The target is a MazG nucleotide pyrophosphohydrolase domain protein, from a family that hydrolyses nucleotides. Its site is a helical surface with hydrophobic side chains amid charged ones. The binder is a nanobody, numbered sequentially along its chain.

Target sequence: MRIRDFQNWILEKYGQRDNERGTSGTFMWFIEEVGELATALHGDDIDNKHEEFADVFAWLCTLANINGVDLEKAIEKYTVKGVEGFK

Starting binder: QVQLVESGGGLVQAGGSLRLSCVVSGSISKRYLFGWYRQAPGKQRELVAAISSSGLTAYVDSVKGRFTISKDNAKKTVYLQMNSLKPEDTADYFCNLEEKSILITTVWGQGTQVTVSS

Structure prediction before any mutation:
């Protein structure tokens, strides 16, 4: 599955609700999930780590959808433009 | 099942204040986001203010410095203090709860009308 395909899947399933919540509300959820990932990284439950990484990535994809960002295109900063993206 | 009941709406003159309350019945998960939304006639519903389970808050720019969201965990109540009200704040105001489980679940209140006269 490509990153763009996952963004589209999220948009189809949750796009109306996510757009209504908007950027500020969605960012608050993203921060909560980053906290959950931090907790998972201090433990040794590999299944929980997989889940929390997936949740953080899904919320990032939602933020990108709300803000009209194609993540596969955005990462061309690094994959096409080279090391100049590490600032 | 979780239910939300808003109160505190009404008619107020411009420059006045109102305090909206949203009482939650039922069990709330440890991870959640409360939001106050508003919808004026013919417009899309918009998030006005939000407060997370960790106490983070956010506001739409048009209400910053005038509105304050807060929560009382013991009373299971979320408040919106609205000061310096303007006619453009006239809308139906809705309380919203999103909870983290396997998926995000969402509950809406019935709404409370706020009318600000000039």
């Amino acid at each position: 599955m490509r990153i763009r395909d996952f963004q589209n899947w999220i948009l189809e399933k949750y796009g109306q609700r996510d757009n209504e919540r908007g950027t500020s509300g969605t960012f608050m959820w993203f921060i909560e999930e980053v906290g959950e990932l931090a907790t998972a990284l201090h433990g040794d439950d590999i299944d929980n780590k997989h889940e929390e990484f997936a949740d953080v990535f899904a919320w990032l994809c939602t933020l990108a959808n709300i803000n009209g960002v194609d993540l596969e295109k955005a990462i061309e900063k690094y994959t096409v433009k080279g090391v100049e993206g590490f600032k | 099942q979780v239910q939300l009941v808003e109160s505190g709406g009404g008619l107020v003159q411009a420059g006045g204040s109102l305090r909206l309350s949203c009482v939650v019945s039922g069990s709330i998960s440890k991870r959640y986001l409360f939001g106050w939304y508003r919808q004026a006639p013919g417009k899309q519903r918009e998030l006005v203010a939000a407060i997370s389970s960790s106490g983070l808050t956010a506001y739409v720019d048009s209400v910053k410095g005038r509105f304050t969201i807060s929560k009382d965990n013991a009373k299971k109540t979320v408040y919106l203090q609205m000061n310096s009200l303007k006619p453009e704040d006239t809308a139906d105001y809705f309380c919203n709860l999103e909870e983290k489980s396997i998926l995000i679940t969402t509950v809406w209140g019935q709404g409370t009308q706020v009318t600000v006269s000039s």

The target site includes Met28, Trp29 and Trp59, basic Arg17 and Arg21, and acidic Glu20, Glu32, Glu33, Glu36 and Asp55. All structures and binding changes here are computed predictions, not measurements. Each mutant is compared with the baseline, the best design so far, and every change is to the binder.

## Mutant 1

With Thr57 to Val and Glu99 to Ile, the binder is predicted to bind much as before. In CDR2, position 57 only grazes target Met28 with either side chain, and in CDR3, position 99 loses a marginal touch on target Trp29. Neither hydrophobic replacement finds much to cover, and the baseline stays.

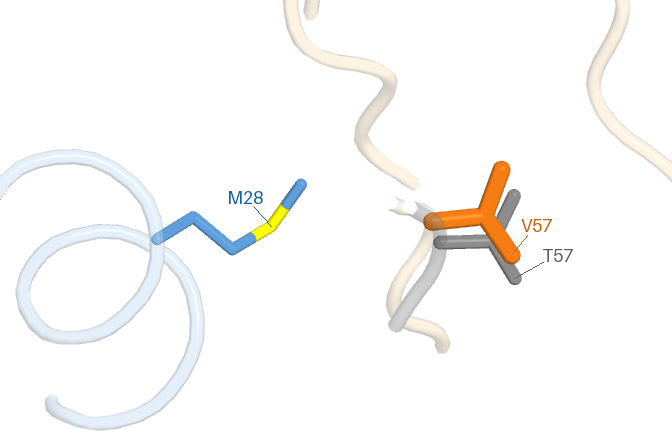
Thr57 to Val near target Met28, with the old side chain gray, the new one orange and target residues blue. Dashes in these pictures mark polar contacts in a single prediction; the text counts only contacts that most of the models share.

## Mutant 2

Together, Ser52 to Glu, Ser54 to Thr, Leu56 to Asp and Lys100 to Ile greatly weaken the predicted interaction, leaving no reliable pose. In the baseline, both CDR2 serines hydrogen-bond to target Glu32, Leu56 rests on target Ile31, and CDR3's Lys100 bridges target Glu33 and Asp55. Adding acids and removing a lysine plausibly clashes with this acidic patch. The mutant is dropped.

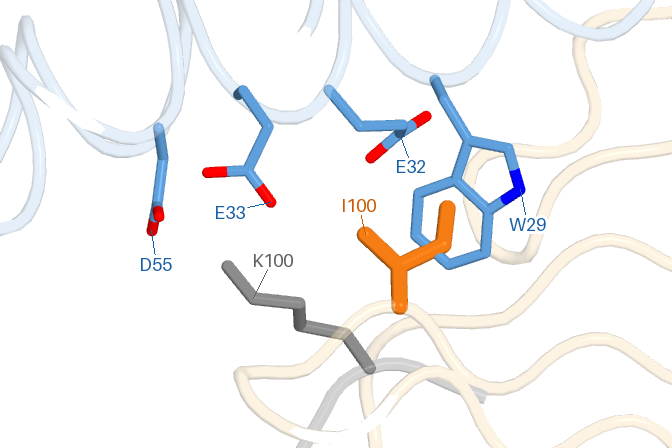
Lys100 to Ile, laid onto the baseline pose, with target Trp29, Glu32, Glu33 and Asp55.

## Mutant 3

Introducing Leu33 to Met and Ser52 to Thr should leave predicted binding about level. In CDR1, Met33 keeps leucine's contacts with target Gly25 and Trp29 but trades Met28 for Arg21. Thr52 retains the hydrogen bond to target Glu32 and adds packing there and on Met28. The rearrangement brings no evident gain, so the baseline stands.

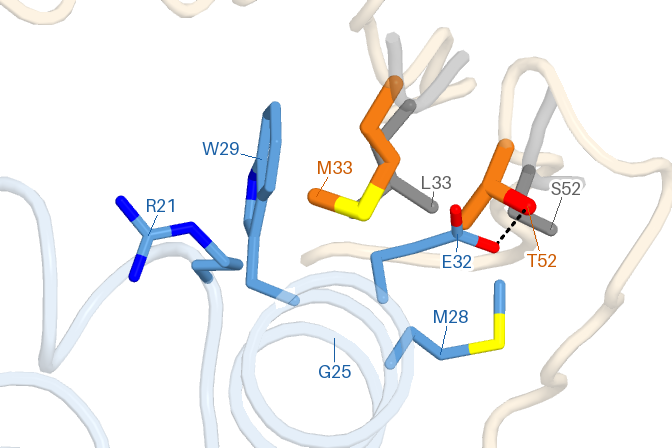
Leu33 to Met and Ser52 to Thr, with target Arg21, Gly25, Met28, Trp29 and Glu32.

## Mutant 4

After Tyr32 to Met, Leu33 to Trp, Ser52 to Asn and Ser53 to Asn, predicted affinity is far lower, and no dependable pose emerges. Tyr32 and Ser53 are peripheral, but Leu33 fits against target Gly25, Met28 and Trp29, and Ser52 bonds to target Glu32. Tryptophan may be too bulky there, though four simultaneous changes obscure the cause. None is kept.

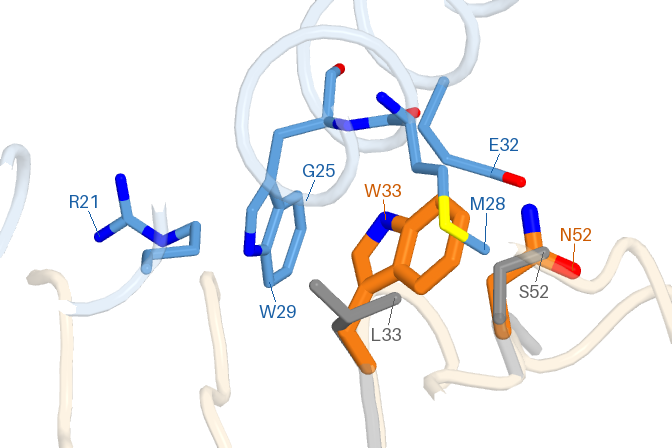
Leu33 to Trp and Ser52 to Asn, laid onto the baseline pose, with target Gly25, Met28, Trp29 and Glu32.

## Mutant 5

With Thr57 to Glu, the binder likely ranks alongside the baseline in predicted binding. The side chain still just brushes target Met28, which may explain why a charge is tolerated. Binder Glu98 stops packing on target Arg21 at no apparent cost. The baseline is unchanged.

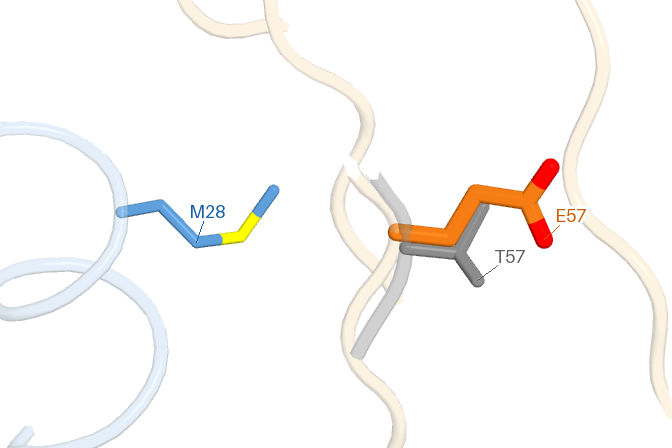
Thr57 to Glu beside target Met28.

## Mutant 6

With Glu98 to Met and Thr106 to Ser, both in CDR3, the binder is expected to bind far less avidly, and its pose becomes uncertain. Baseline Glu98 forms a salt bridge with target Arg21 and a hydrogen bond with Trp29, which methionine cannot reproduce. Thr106 only skims target Arg17, making the lost glutamate the likelier cause. Both changes are discarded.

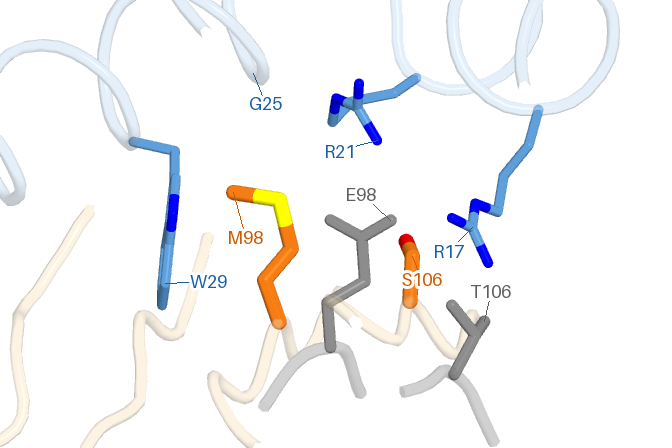
Glu98 to Met and Thr106 to Ser, with target Arg17, Arg21 and Trp29.

## Mutant 7

The pairing of Lys30 to Arg with Ile104 to Leu strengthens the predicted interaction. In CDR1, Lys30 has no lasting contact, whereas Arg30 forms a salt bridge with target Glu36. In CDR3, Leu104 keeps isoleucine's packing on target Arg17, Trp29 and Trp59 but loses a backbone hydrogen bond to Arg17.

Binder Arg31 also gains a bridge to target Glu32, while Ser52 and Ser54 let go of it. Better charge pairing may explain the gain, though neither change is tested alone. This becomes the baseline.

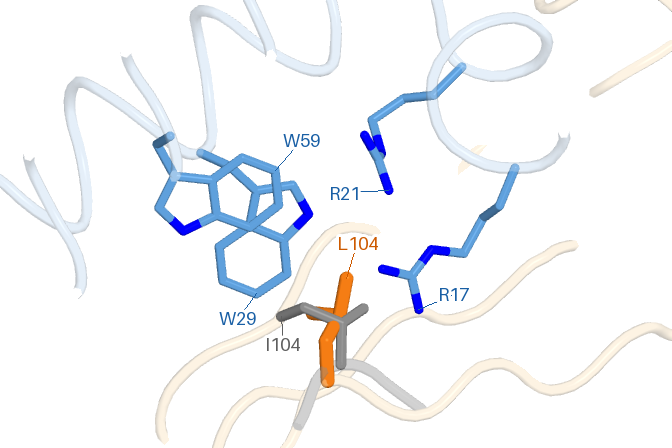
Ile104 to Leu among target Arg17, Trp29 and Trp59.

## Mutant 8

Introducing Arg31 to Lys and Tyr32 to Ser lowers predicted binding. Arg31 bridges target Glu32 and Glu33, whereas Lys31 pairs only with Glu36. Position 32 stays marginal, and the CDR2 serines regain their bonds to target Glu32. Arginine's broad charged tip probably serves clustered acids better, although the tyrosine's loss may contribute. The baseline holds.

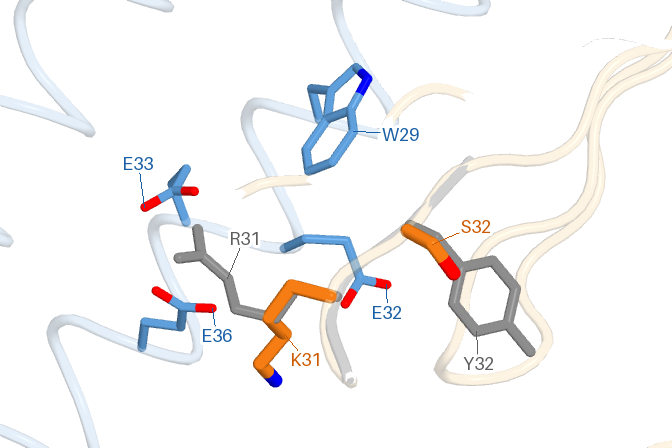
Arg31 to Lys and Tyr32 to Ser, with target Trp29, Glu32, Glu33 and Glu36.

## Mutant 9

After Leu33 to Glu, predicted affinity is far lower, with no trustworthy pose. Leucine lies against target Gly25, Met28 and Trp29, so glutamate would presumably bury a charge on a nonpolar surface. This single change shows how sensitive the position is, and it is rejected.

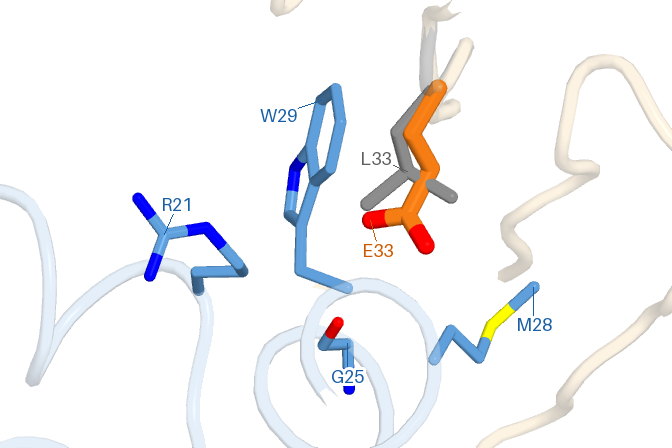
Leu33 to Glu, laid onto the baseline pose, with target Gly25, Met28 and Trp29.

## Mutant 10

With Leu33 to Met and Thr57 to Ile, the binder ranks above the baseline in predicted binding. Met33 covers the same three target residues as leucine, and Ile57 still only grazes target Met28. Elsewhere, framework Leu47 gains a backbone hydrogen bond with target Glu20 and packs on Arg21, while binder Arg31 loses its bridge to target Glu32.

The changed residues' own contacts do not explain the gain, and Met33 brought none in mutant 3. Both changes carry forward.

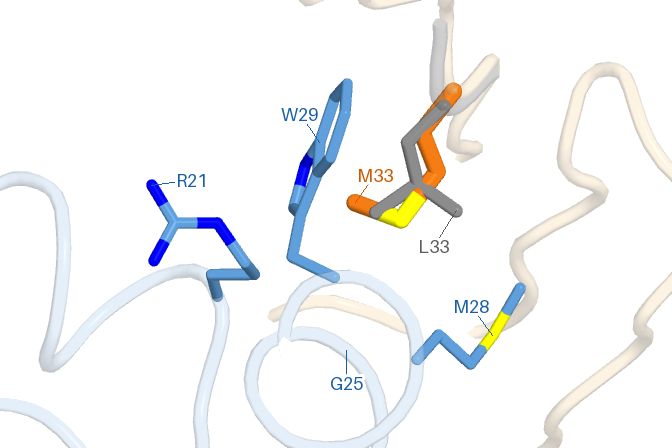
Leu33 to Met against target Gly25, Met28 and Trp29.

## Mutant 11

With Ser52 to Thr, the binder may well bind just as before, according to the prediction. Threonine keeps the hydrogen bond to target Glu32 and adds packing on it and Met28. However, binder Ala50 leaves target Met28 and Leu47 loses its backbone bond, perhaps cancelling any benefit. Serine stays in the baseline.

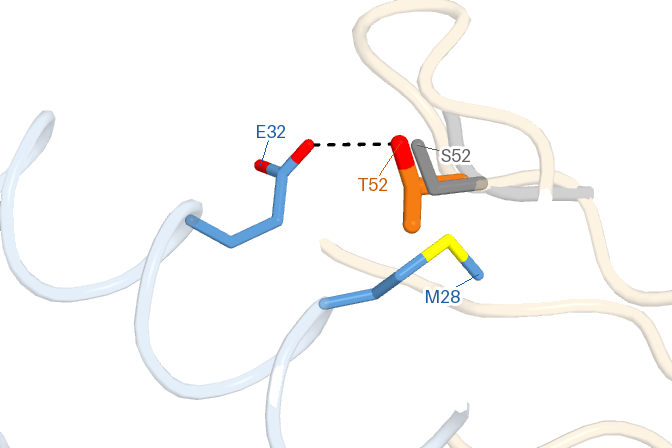
Ser52 to Thr beside target Met28 and Glu32.

## Mutant 12

The change Ser52 to Ile strengthens the predicted interaction. Isoleucine gives up the hydrogen bond to target Glu32 and packs on Met28, Trp29 and Glu32, while binder Arg31 bridges that glutamate again.

The contacts lost with threonine are lost here too, but isoleucine reaches target Trp29. Fuller hydrophobic coverage therefore seems worth more than the hydroxyl's bond. Ile52 joins the baseline.

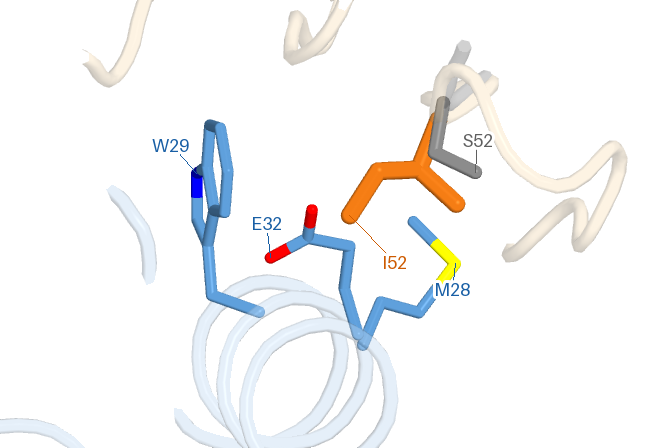
Ser52 to Ile against target Met28, Trp29 and Glu32.

## Mutant 13

Introducing Arg30 to Ile and Lys100 to Asp sharply lowers predicted binding. Ile30 loses the salt bridge to target Glu36. Asp100 still touches target Trp29, but forfeits the bridges to Glu33 and Asp55 and puts a negative charge near Glu33. Lost attraction and added repulsion probably combine, and the mutant is set aside.

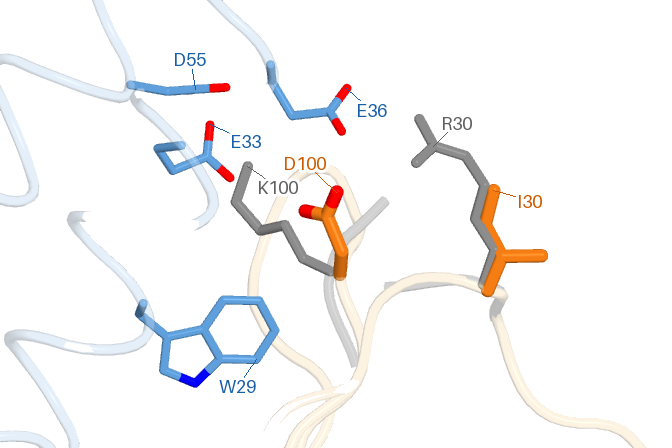
Arg30 to Ile and Lys100 to Asp, with target Trp29, Glu33, Glu36 and Asp55.

## Mutant 14

After Leu56 to Ser, Ile102 to Glu, Leu103 to Glu and Thr106 to Arg, predicted affinity is higher. Ser56 gives up packing on target Met28 and Ile31, and CDR3 positions 102 and 103 have no stable contact before or after. Arg106 turns a faint touch on target Arg17 into packing and adds a salt bridge to Glu20.

Binder Leu47 also recovers its contacts with target Glu20 and Arg21. Arg106 is a plausible contributor, though not isolated, and all four changes enter the baseline.

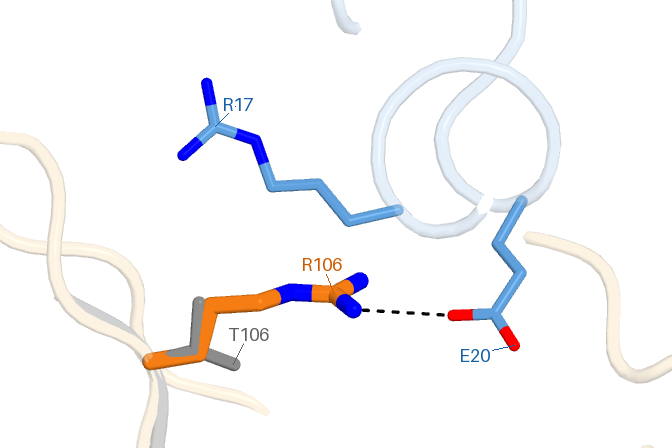
Thr106 to Arg beside target Arg17 and Glu20.

## Mutant 15

With Ala50 to Trp in CDR2, the binder ranks below the baseline in predicted binding. Alanine hardly meets target Met28, while tryptophan packs on Ser24, Gly25 and Met28. Yet binder Ala58 loses its packing on target Ser24 and Met28, and Leu47 loses its backbone bond. The large ring seems to wedge its neighbours away, so alanine stays.

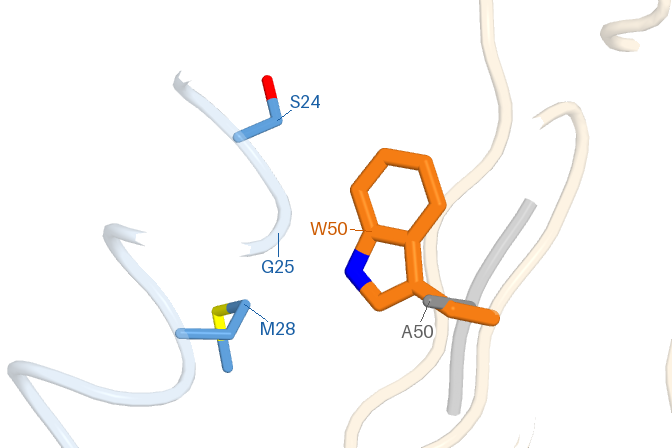
Ala50 to Trp against target Ser24, Gly25 and Met28.

## Mutant 16

With Arg30 to Asp, Ile52 to Ser, Ser56 to Leu and Arg106 to Glu, the binder is predicted to bind far less avidly. Asp30 loses the bridge to target Glu36, and Ser52 hydrogen-bonds to target Glu32 but uncovers Met28 and Trp29. Leu56 returns to target Ile31, and Glu106 pairs with target Arg17 instead of Glu20. The new contacts apparently cannot offset the losses, and the baseline stays.

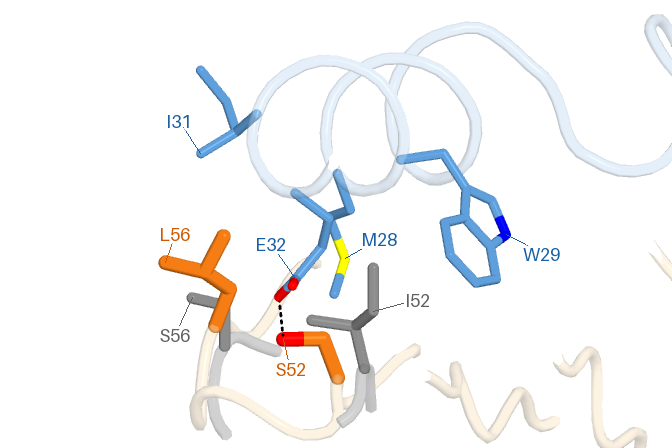
Ile52 to Ser and Ser56 to Leu, with target Met28, Trp29, Ile31 and Glu32.

## What the target wants

The best design is mutant 14, which also carries the changes from mutants 7, 10 and 12. It is predicted to bind far better than the start, with a confidently modelled interface.

Final binder: QVQLVESGGGLVQAGGSLRLSCVVSGSISRRYMFGWYRQAPGKQRELVAAIISSGSIAYVDSVKGRFTISKDNAKKTVYLQMNSLKPEDTADYFCNLEEKSEELTRVWGQGTQVTVSS

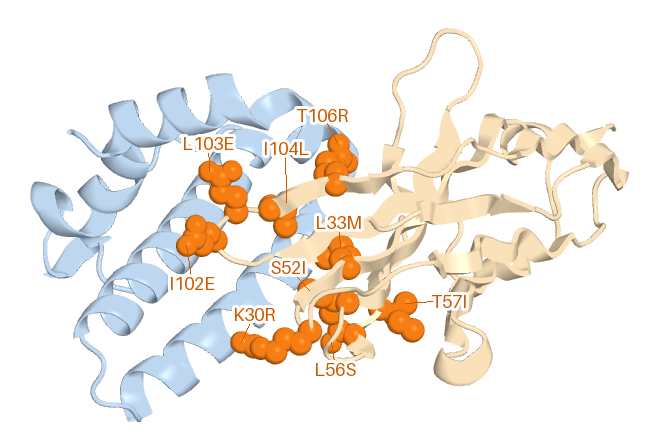
The final complex, with the target pale blue, the binder pale orange and side chains that differ from the start as orange spheres.

The predictions favor moderately sized hydrophobic side chains around target Trp29: methionine or leucine at binder position 33 and isoleucine at 52, both also covering target Met28, and leucine at 104, reaching target Trp59. Binder position 50 does better small.

Around this core, they favor matched charges. Binder Arg30, Arg31 and Lys100 face target Glu32, Glu33, Glu36 and Asp55. Binder Glu98 pairs with target Arg21, and binder Arg45 and Arg106 with target Glu20, beside supporting contacts from framework Tyr37 and Leu47.

They argue against burying a charge at binder position 33, crowding position 50, removing the charge at 98, or pointing acids at the target's acidic patch.